A tryptophan on one of the target's helices marked the binding site, an aromatic landmark on a surface rich in glutamate and aspartate. The target was a histidine kinase from Pseudomonadota, possibly a single domain of it, and the binder was an antibody Fv.

Target sequence: MTIARPVATAVAALLMIAPAFAKNFAVPTKNPAVTITVPNDWKTQAIGYGYSARPQDESVFFSVEFADARNIDKMMATNDAWMKENKIKKVEPIKADAPLNGIPATVFQYRTTDENGPTKVDFILLPAGENRVIMLTVWGSDEEREAHGNELDAIFGSIKSIN

Starting design: VH: EVQLVQSGAEVKKPGESLKISCKGSGYKFTSSRIGWVRQMPGKGLEWMGIIHLYDSDIRYSPSFQGQVTISADKSITTAYLQWSSLKASDTAMYYCARIYRRRPSIKADLWGQGTLVTVSS VL: DIVMTQTPLSSPVTLGQPASISCRSSQSLLGYRAGNYLSWLQQRPGQPPRLLIYEARYRASGVPDRFSGSGAGTDFTLKISRVEAEDVGVYYCMQTRQLPYTFGGGTKVEIK

Computed backbone of the complex, before any changes:
């Protein structure tokens, strides 16, 4: 005796998480070099030369900023002030070159501590045309980044150069 | 429950010493800062100083440098404010506040109930 | 020290009407790669201060949406869209850009 099993057609739409509305930024606002998209439910803030973004729990910090290549030394000095302001212990970074969405990138990675314990800071430099640089900053521990991994992957994957 | 509980009201005479307390519970005490705030009768809020509990770094407002001592005992999750010799002008309400940093926010997001200190002859 | 100047000193408001409080700092409160290090605190009669707004514009948990913050740099505003009886009290701006932290002089909101 064969018991007939009802065939339940799972709607494929159940596997697709309804996308949160996303925020799209051109950086810099005037004569943009890149575009970037962040989840709409992230906190975003206009900052000096770009934007910052954080999830609602503020466990990870992300920013995208623009500078002339002539001002890269000032940008690096601002990084030291920024780390000091946020109680991030200064250490020697690991420098590496790797592509980001086919864009040549230089990464300075700091494995260090903040007020909450072990953490990681990445400064990622992208060329942005003639004598221009885009700098990305990521701050958060490996565990905190893992918890927001899909969102961070989407942000990085959204970065597009404007020619 | 996340809270700061302060020691009870004090009535003192000029020249007496005093140590008031602020006990934190329900959160990781050593990963934050405790600030002290004075409110004189009918007046606004005045920043006195802060202790960073991770490294015991203490910073005073210039007006209070040398006038009070801020300290903490991490083993009982308690911050302290103390005077070696009270003056009548020390009559005020004293609040402790948690100064909490997330990336990069700085918030006075939790306040004690206050300790009223009355100094009179 | 960063001097914080609040206006008005007193804001009598008809119930259900808006209130607006200004705060000006003696120097920029904009952080490195950050927003503005400005908070708004509410102190109801006989109570400790309570955080309402941080980073000039974000509401703290449990704060009703009739409270909003705006401004940048040196000029900041707290608005209450429709004042309720429970909103009576003194409001302070507080800078956390640098130590020592400092407060505005306070604004008393009262029902007339």
């Amino acid at each position: 005796m064969t018991i007939a099993r009802p065939v339940a057609t799972a709607v494929a739409a159940l596997l697709m998480i309804a996308p949160a509305f996303a925020k799209n930024f051109a950086v810099p606002t005037k004569n943009p070099a890149v575009t970037i998209t962040v989840p709409n439910d992230w906190k975003t803030q206009a900052i000096g030369y770009g934007y910052s973004a954080r999830p609602q729990d503020e466990s990870v910090f992300f920013s995208v900023e623009f500078a002339d290549a002539r001002n890269i030394d000032k940008m690096m000095a601002t990084n030291d002030a920024w780390m000091k302001e946020n109680k991030i212990k200064k250490v020697e970074p690991i420098k590496a070159d790797a592509p980001l969405n086919g864009i040549p990138a230089t990464v300075f990675q700091y494995r260090t501590t903040d007020e909450n314990g072990p953490t990681k800071v990445d400064f990622i430099l992208l060329p942005a045309g003639e004598n221009r640089v885009i700098m990305l900053t990521v701050w958060g521990s490996d565990e905190e980044r893992e918890a927001h991994g899909n969102e961070l992957d989407a942000i990085f994957g959204s970065i597009k150069s404007i020619n | 429950e996340v809270q700061l509980v302060q020691s009870g009201a004090e009535v003192k005479k000029p020249g007496e010493s005093l140590k008031i307390s602020c006990k934190g519970s329900g959160y990781k005490f050593t990963s934050s800062r405790i600030g002290w705030v004075r409110q004189m009768p009918g007046k606004g809020l005045e920043w006195m100083g802060i202790i960073h509990l991770y490294d015991s770094d203490i910073r005073y407002s210039p007006s209070f440098q040398g006038q009070v001592t801020i300290s903490a005992d991490k083993s009982i999750t308690t911050a302290y404010l103390q005077w070696s010799s009270l003056k009548a002008s020390d009559t005020a309400m004293y609040y402790c506040a948690r100064i909490y940093r997330r990336r990069p926010s700085i918030k006075a997001d939790l306040w004690g109930q206050g300790t009223l200190v009355t100094v009179s002859s | 020290d960063i001097v914080m100047t609040q206006t008005p000193l007193s804001s009598p408001v008809t119930l259900g009407q808006p209130a607006s409080i200004s705060c000006r700092s003696s120097q920029s409160l904009l952080g490195y790669r950050a927003g503005n290090y400005l908070s708004w605190l509410q102190q109801r009669p006989g109570q400790p201060p309570r955080l309402l707004i941080y980073e000039a514009r974000y509401r703290a948990s449990g704060v009703p949406d009739r409270f909003s913050g705006s401004g940048a740099g040196t000029d900041f505003t707290l608005k209450i869209s429709r004042v309720e009886a429970e909103d009576v009290g003194v409001y302070y701006c507080m800078q956390t850009r640098q130590l020592p932290y400092t407060f505005g002089g306070g604004t008393k909101v009262e029902i007339k």

All structures were predicted, and each mutation's effect was judged from a computed rating of the interface, not from measurement. The prefixes H: and L: mark the antibody's heavy and light chains, and residues without a prefix belong to the target. Numbering runs sequentially along each chain. Each variant was built on and compared with the current lead, initially the starting design.

## Variant 1: H:H52F

In CDR-H2, H:His52 formed a hydrogen bond with target Glu115. With phenylalanine in its place, the antibody was predicted to bind more tightly, and this variant became the current lead. The new ring lay against both Lys87 and Glu115, and nearby H:Tyr54 also settled against Glu115, although CDR-H3 gave up some polar contacts. Lysine and glutamate have hydrocarbon stems behind their charged tips, which probably suited a nonpolar ring.

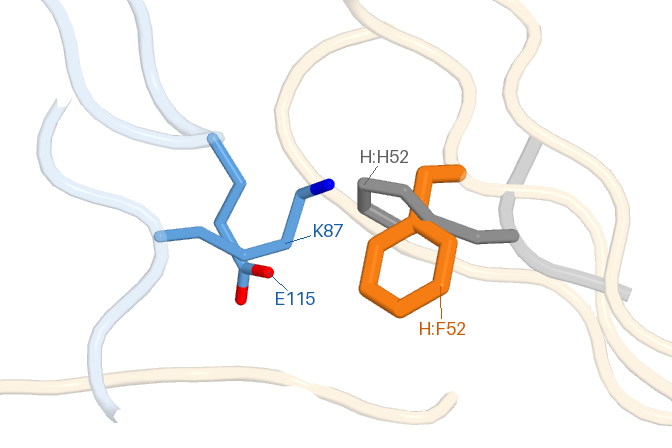
H:H52F, with the old side chain in gray, the new one in orange, and target Lys87 and Glu115 in blue. Throughout, dashed lines are the polar contacts of just the one model drawn; a bond that most other predictions lack is treated as absent in the text.

## Variant 2: H:R103G

This mutation removed a CDR-H3 side chain that made salt bridges with Asp114 and Glu144, hydrogen-bonded to Thr119 and the Ser59 backbone, and rested against Trp139 and Gly140. Computed binding stayed about level, and the lead was kept. Glycine only grazed Glu58, Asn86 and Trp139. New contacts from H:Pro104 to Trp139 and from H:Lys107 to Glu58 may have compensated, but they do not fully explain why so large a loss was tolerated.

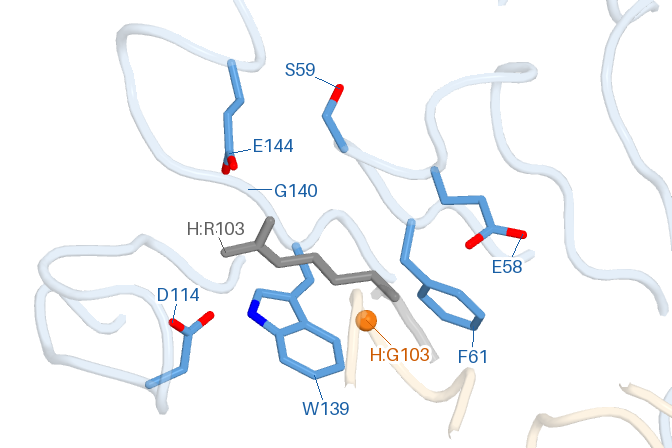
H:R103G among target residues including Ser59, Asp114, Trp139 and Glu144.

## Variant 3: L:R97N

Asparagine replaced L:Arg97, the CDR-L3 partner in a salt bridge with Glu85. Predicted affinity hardly moved, so the mutation was not carried forward. L:Asn97 had no consistent contact with the target, suggesting that the bridge contributed little overall. Charge pairs often gain only about as much as they pay to shed water.

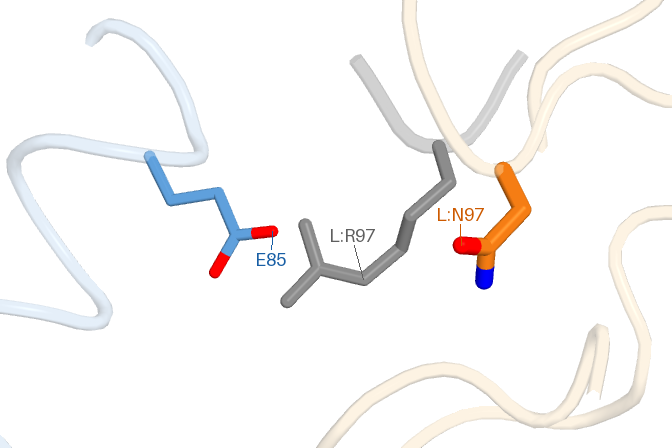
L:R97N beside target Glu85.

## Variant 4: H:R103Q

H:Arg103, with its bridges to Asp114 and Glu144, was next changed to glutamine. The variant was predicted to bind more weakly and was set aside. Glutamine retained only the packing against Trp139, while H:Arg102 and H:Ser105 lost hydrogen bonds to the Asp57 backbone and to Glu58, respectively. Because glycine had been tolerated, the missing charge could not be the whole cause. Perhaps glycine let the loop adjust in a way that glutamine did not.

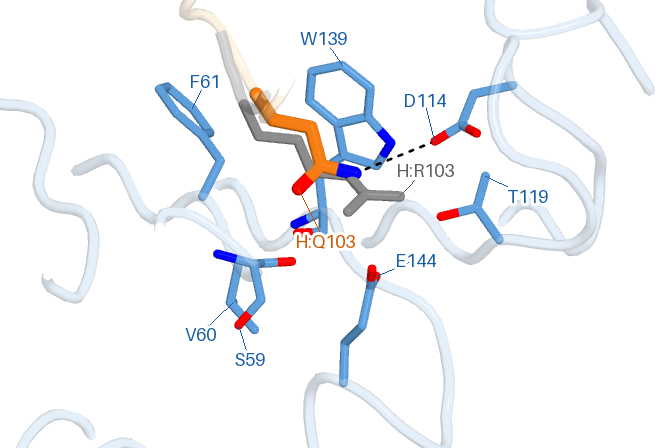
H:R103Q with target residues including Asp114, Thr119, Trp139 and Glu144.

## Variant 5: L:Y54D

The framework residue L:Tyr54, hydrogen-bonded to Lys43 and Glu58, became aspartate. The result was comparable by the score, leaving the lead in place. Both bonds disappeared and the new carboxylate sat near the like charge of Glu58. A salt bridge gained between H:Lys107 and Glu58 may have offset some of the cost.

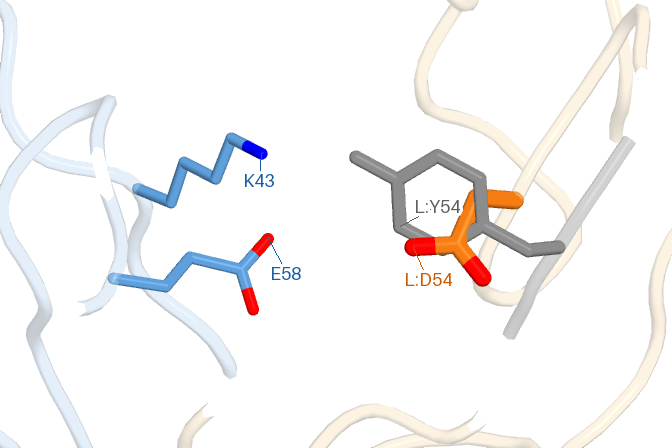
L:Y54D near target Lys43 and Glu58.

## Variant 6: H:Y54R

On the heavy chain, H:Tyr54 of CDR-H2 lay against Thr113, Glu115 and Gly117. Substituting arginine was expected to leave affinity much as it was, and the mutation was not adopted. Arginine stayed against Glu115 and hydrogen-bonded to its backbone, apparently an even exchange for the ring's broader contact.

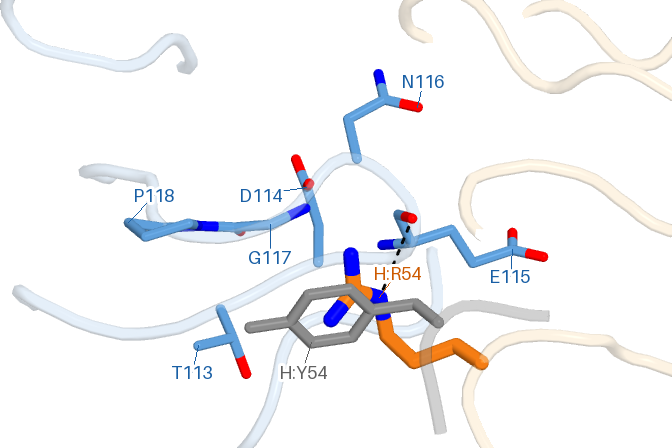
H:Y54R alongside the target segment from Thr113 to Pro118.

## Variant 7: H:Y54L

Leucine was then tried in place of the same tyrosine, which covered Thr113, Glu115 and Gly117. Computed binding was essentially unchanged, as was the lead. Leucine packed against Glu115 alone. Since an aromatic, a charged and an aliphatic side chain all fared alike, this position seemed permissive.

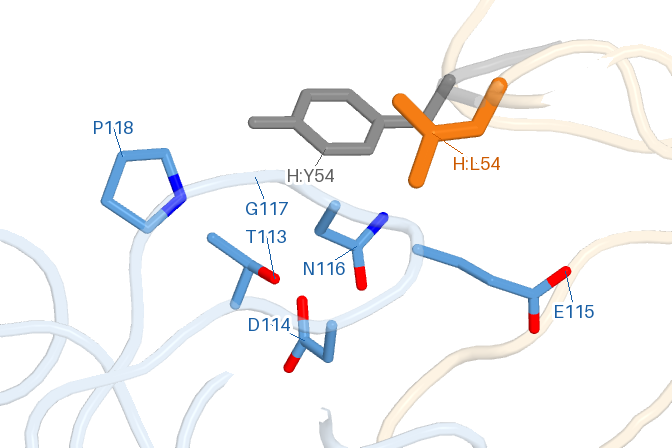
H:Y54L with target Glu115 and its neighbors from Thr113 to Pro118.

## Variant 8: L:R33P

Proline replaced L:Arg33 of CDR-L1, which formed a salt bridge with Glu65, hydrogen-bonded to Asn79 and lay against Ile47 and Trp82, the helix tryptophan. Predicted affinity fell sharply, and arginine was retained. The antibody could not be placed reliably on the target, so no new contacts could be read. Proline lacks arginine's charge and reach, and it may also have distorted the loop.

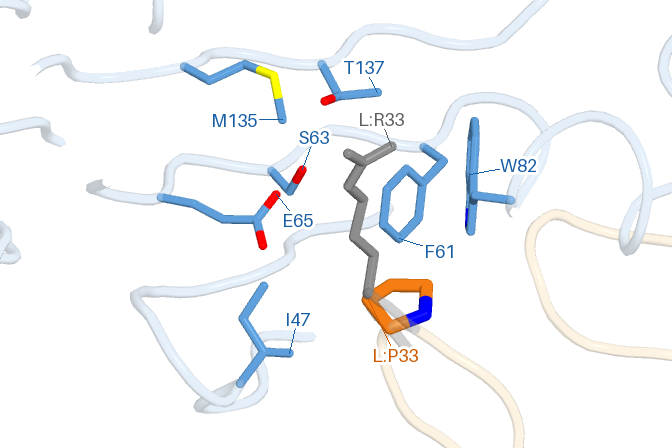
L:R33P with target residues including Ile47, Phe61, Glu65 and Trp82.

## Variant 9: H:F52E

H:Phe52, resting on Lys87 and Glu115, was mutated to glutamate. This variant was inferior by the score, so phenylalanine stayed. Glutamate formed a salt bridge with Lys87 but also brought its negative charge close to Glu115. Repulsion and lost ring packing probably outweighed the bridge, a risk whenever a charge is placed between neighbors of opposite sign.

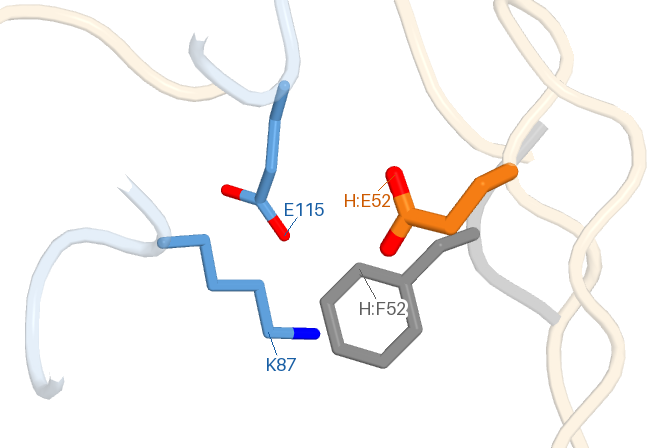
H:F52E next to target Lys87 and Glu115.

## Variant 10: L:R33I

Here isoleucine took over from L:Arg33, the partner of Ile47, Glu65, Asn79 and Trp82. Computed binding went down steeply, and the variant was dropped. Isoleucine touched Phe61 and Trp82 but could not bond to Glu65 or Asn79. Hydrophobic contact alone appeared to be a poor substitute for arginine's polar tip.

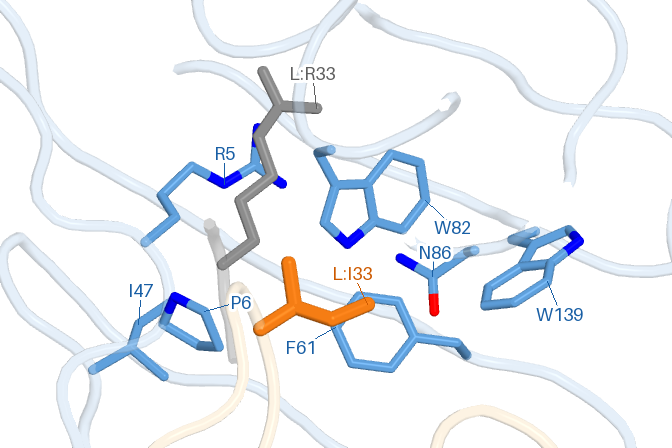
L:R33I with target residues including Ile47, Phe61, Trp82 and Trp139.

## Variant 11: L:R33L

Leucine, which branches farther from the backbone than isoleucine, also stood in for the arginine that bonded to Glu65 and Asn79. The mutation was expected to reduce affinity greatly and was not kept. No dependable binding geometry emerged, leaving no contacts to interpret, but the result was consistent with a need for arginine's charge and hydrogen bonding.

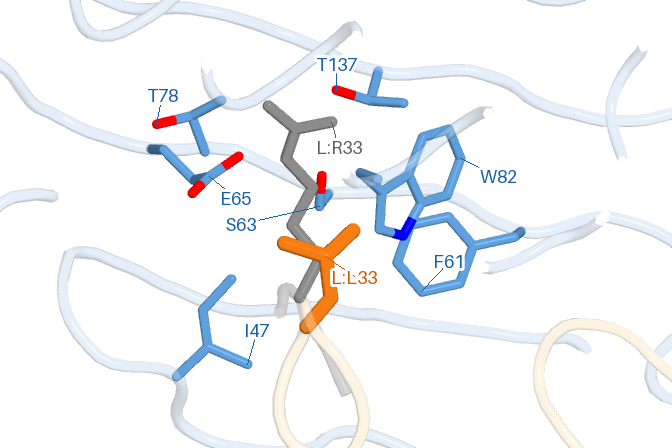
L:R33L with target residues including Ile47, Phe61, Glu65 and Trp82.

## Variant 12: H:R102G

In CDR-H3, H:Arg102 bridged to Glu144, hydrogen-bonded to the Asp57 backbone and leaned on Glu58 and Ser59. When it became glycine, predicted affinity rose, and this variant, still carrying H:H52F, became the current lead. Glycine itself only brushed Glu58 and Trp139. However, H:Tyr100 took over the bond to Asp57, and the backbones of H:Arg103 and H:Ser105 gained hydrogen bonds to Glu58. A small, flexible residue probably let the rest of the loop fit better.

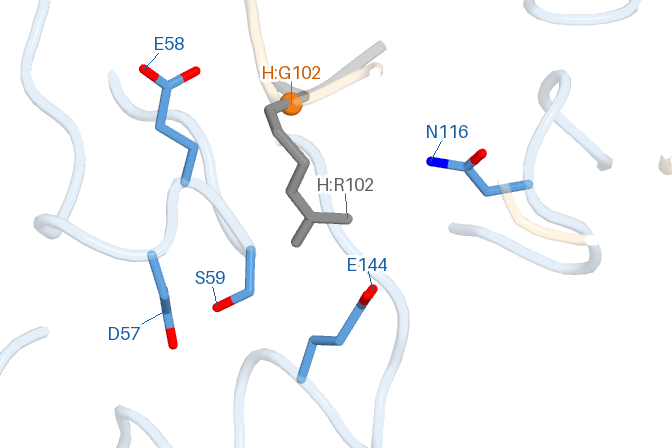
H:R102G with target Asp57, Glu58, Ser59, Asn116 and Glu144.

## Variant 13: H:R101Q

Glutamine replaced the adjacent H:Arg101, which paired with Glu115 and hydrogen-bonded to Asn86 and, through its own backbone, to Asn116. The variant was predicted to bind about as tightly as the new lead, which was retained. Glutamine made only glancing contact with Asn86, Glu115 and Trp139, and CDR-H2 lost some packing. The contacts do not explain why these losses cost so little.

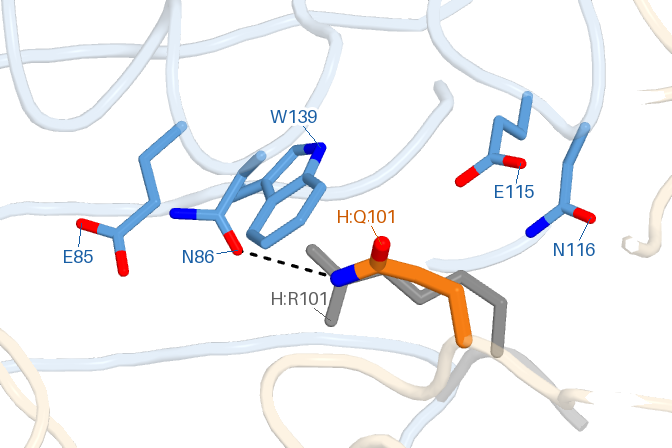
H:R101Q with target Glu85, Asn86, Glu115, Asn116 and Trp139.

## Variant 14: L:G31S

L:Gly31 of CDR-L1, which scarcely reached Glu85, was changed to serine. Predicted affinity held steady, and glycine remained. Serine hydrogen-bonded to Glu85, while neighboring L:Tyr32 exchanged its contacts with Ala81 and Glu85 for new ones with Glu65. The gains and losses plausibly canceled.

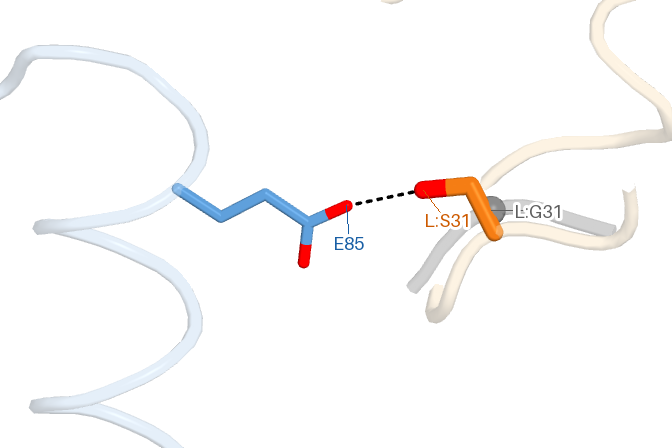
L:G31S beside target Glu85.

## Variant 15: H:S31N

In CDR-H1, H:Ser31 sat against Asn116. An asparagine there was roughly equivalent by the score and was not taken up. It touched the same target residue and altered no other contact, so its amide seemed to add nothing useful.

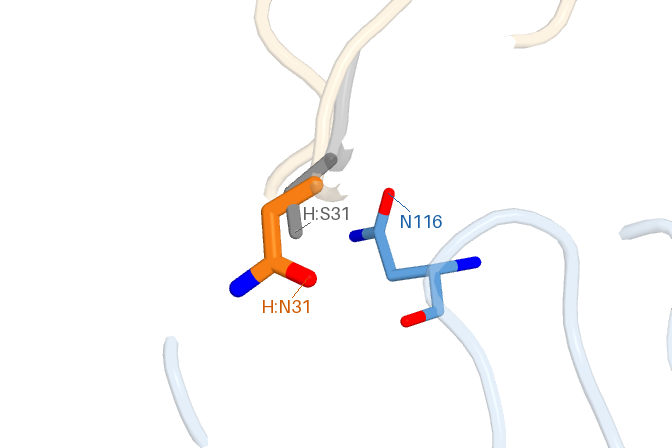
H:S31N beside target Asn116.

## Variant 16: L:R33W

Tryptophan was substituted for L:Arg33, which still engaged Ile47, Glu65, Asn79 and Trp82 in the current lead. The antibody was predicted to bind far more weakly, and the lead stood. The indole packed against Ile47, Phe61 and Trp82, but the bonds to Glu65 and Asn79 were gone, as were those from L:Arg57 to Thr44 and Gln45. Even a large aromatic surface apparently could not replace arginine's polar interactions.

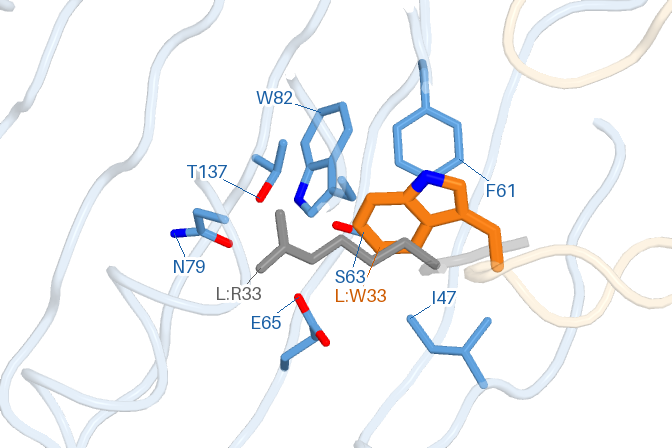
L:R33W with target residues including Ile47, Phe61, Glu65, Asn79 and Trp82.

## Variant 17: L:R97L

L:Arg97, salt-bridged to Glu85, was mutated to leucine. Computed binding showed little change, and the mutation was left out. Like asparagine before it, leucine found no lasting contact with the target, supporting the inference that this bridge was dispensable.

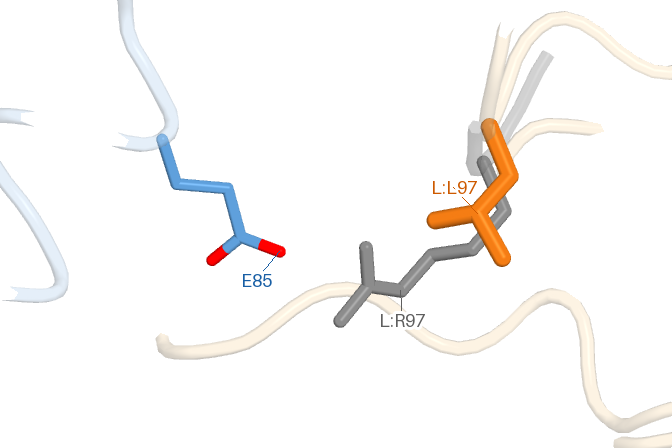
L:R97L beside target Glu85.

## The resulting design

The best design overall was variant 12, which combined H:H52F and H:R102G. It was predicted to bind far more tightly than the starting design, and its interface was modelled with confidence.

Final design: VH: EVQLVQSGAEVKKPGESLKISCKGSGYKFTSSRIGWVRQMPGKGLEWMGIIFLYDSDIRYSPSFQGQVTISADKSITTAYLQWSSLKASDTAMYYCARIYRGRPSIKADLWGQGTLVTVSS VL: DIVMTQTPLSSPVTLGQPASISCRSSQSLLGYRAGNYLSWLQQRPGQPPRLLIYEARYRASGVPDRFSGSGAGTDFTLKISRVEAEDVGVYYCMQTRQLPYTFGGGTKVEIK

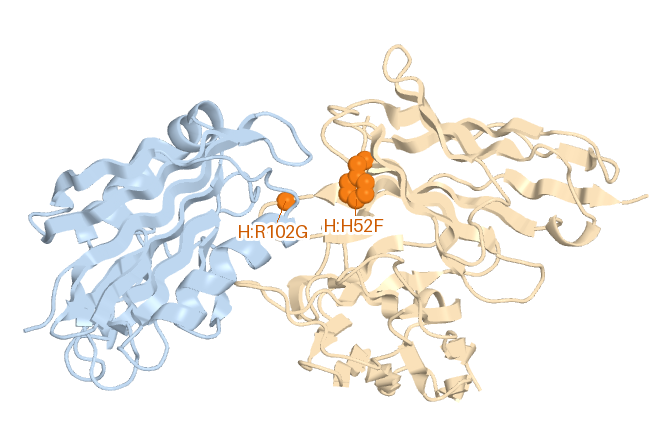
The whole final complex, with the target in pale blue, the antibody in pale orange, and the H:H52F and H:R102G positions as orange spheres.

Above all, the predictions favored keeping L:Arg33, whose long side chain lay against Ile47 and Trp82 while bonding to Glu65 and Asn79. On the heavy chain, they favored an uncharged aromatic ring, H:Phe52, against Lys87 and Glu115, and a minimal residue, H:Gly102, where CDR-H3 met Asp57 and Glu58. H:Arg103 made extensive contacts around Asp114, Trp139 and Glu144 and was a reasonable residue to keep, although glycine matched it while H:Arg102 was still present.

H:Ser31, H:Tyr54, H:Arg101, L:Gly31, L:Tyr54 and L:Arg97 tolerated the replacements tried, so a salt bridge to this acidic surface did not by itself mark a residue as essential. The changes to avoid, by these predictions, were glutamate in place of H:Phe52, glutamine in place of H:Arg103 and, most strongly, proline or a hydrophobic side chain in place of L:Arg33.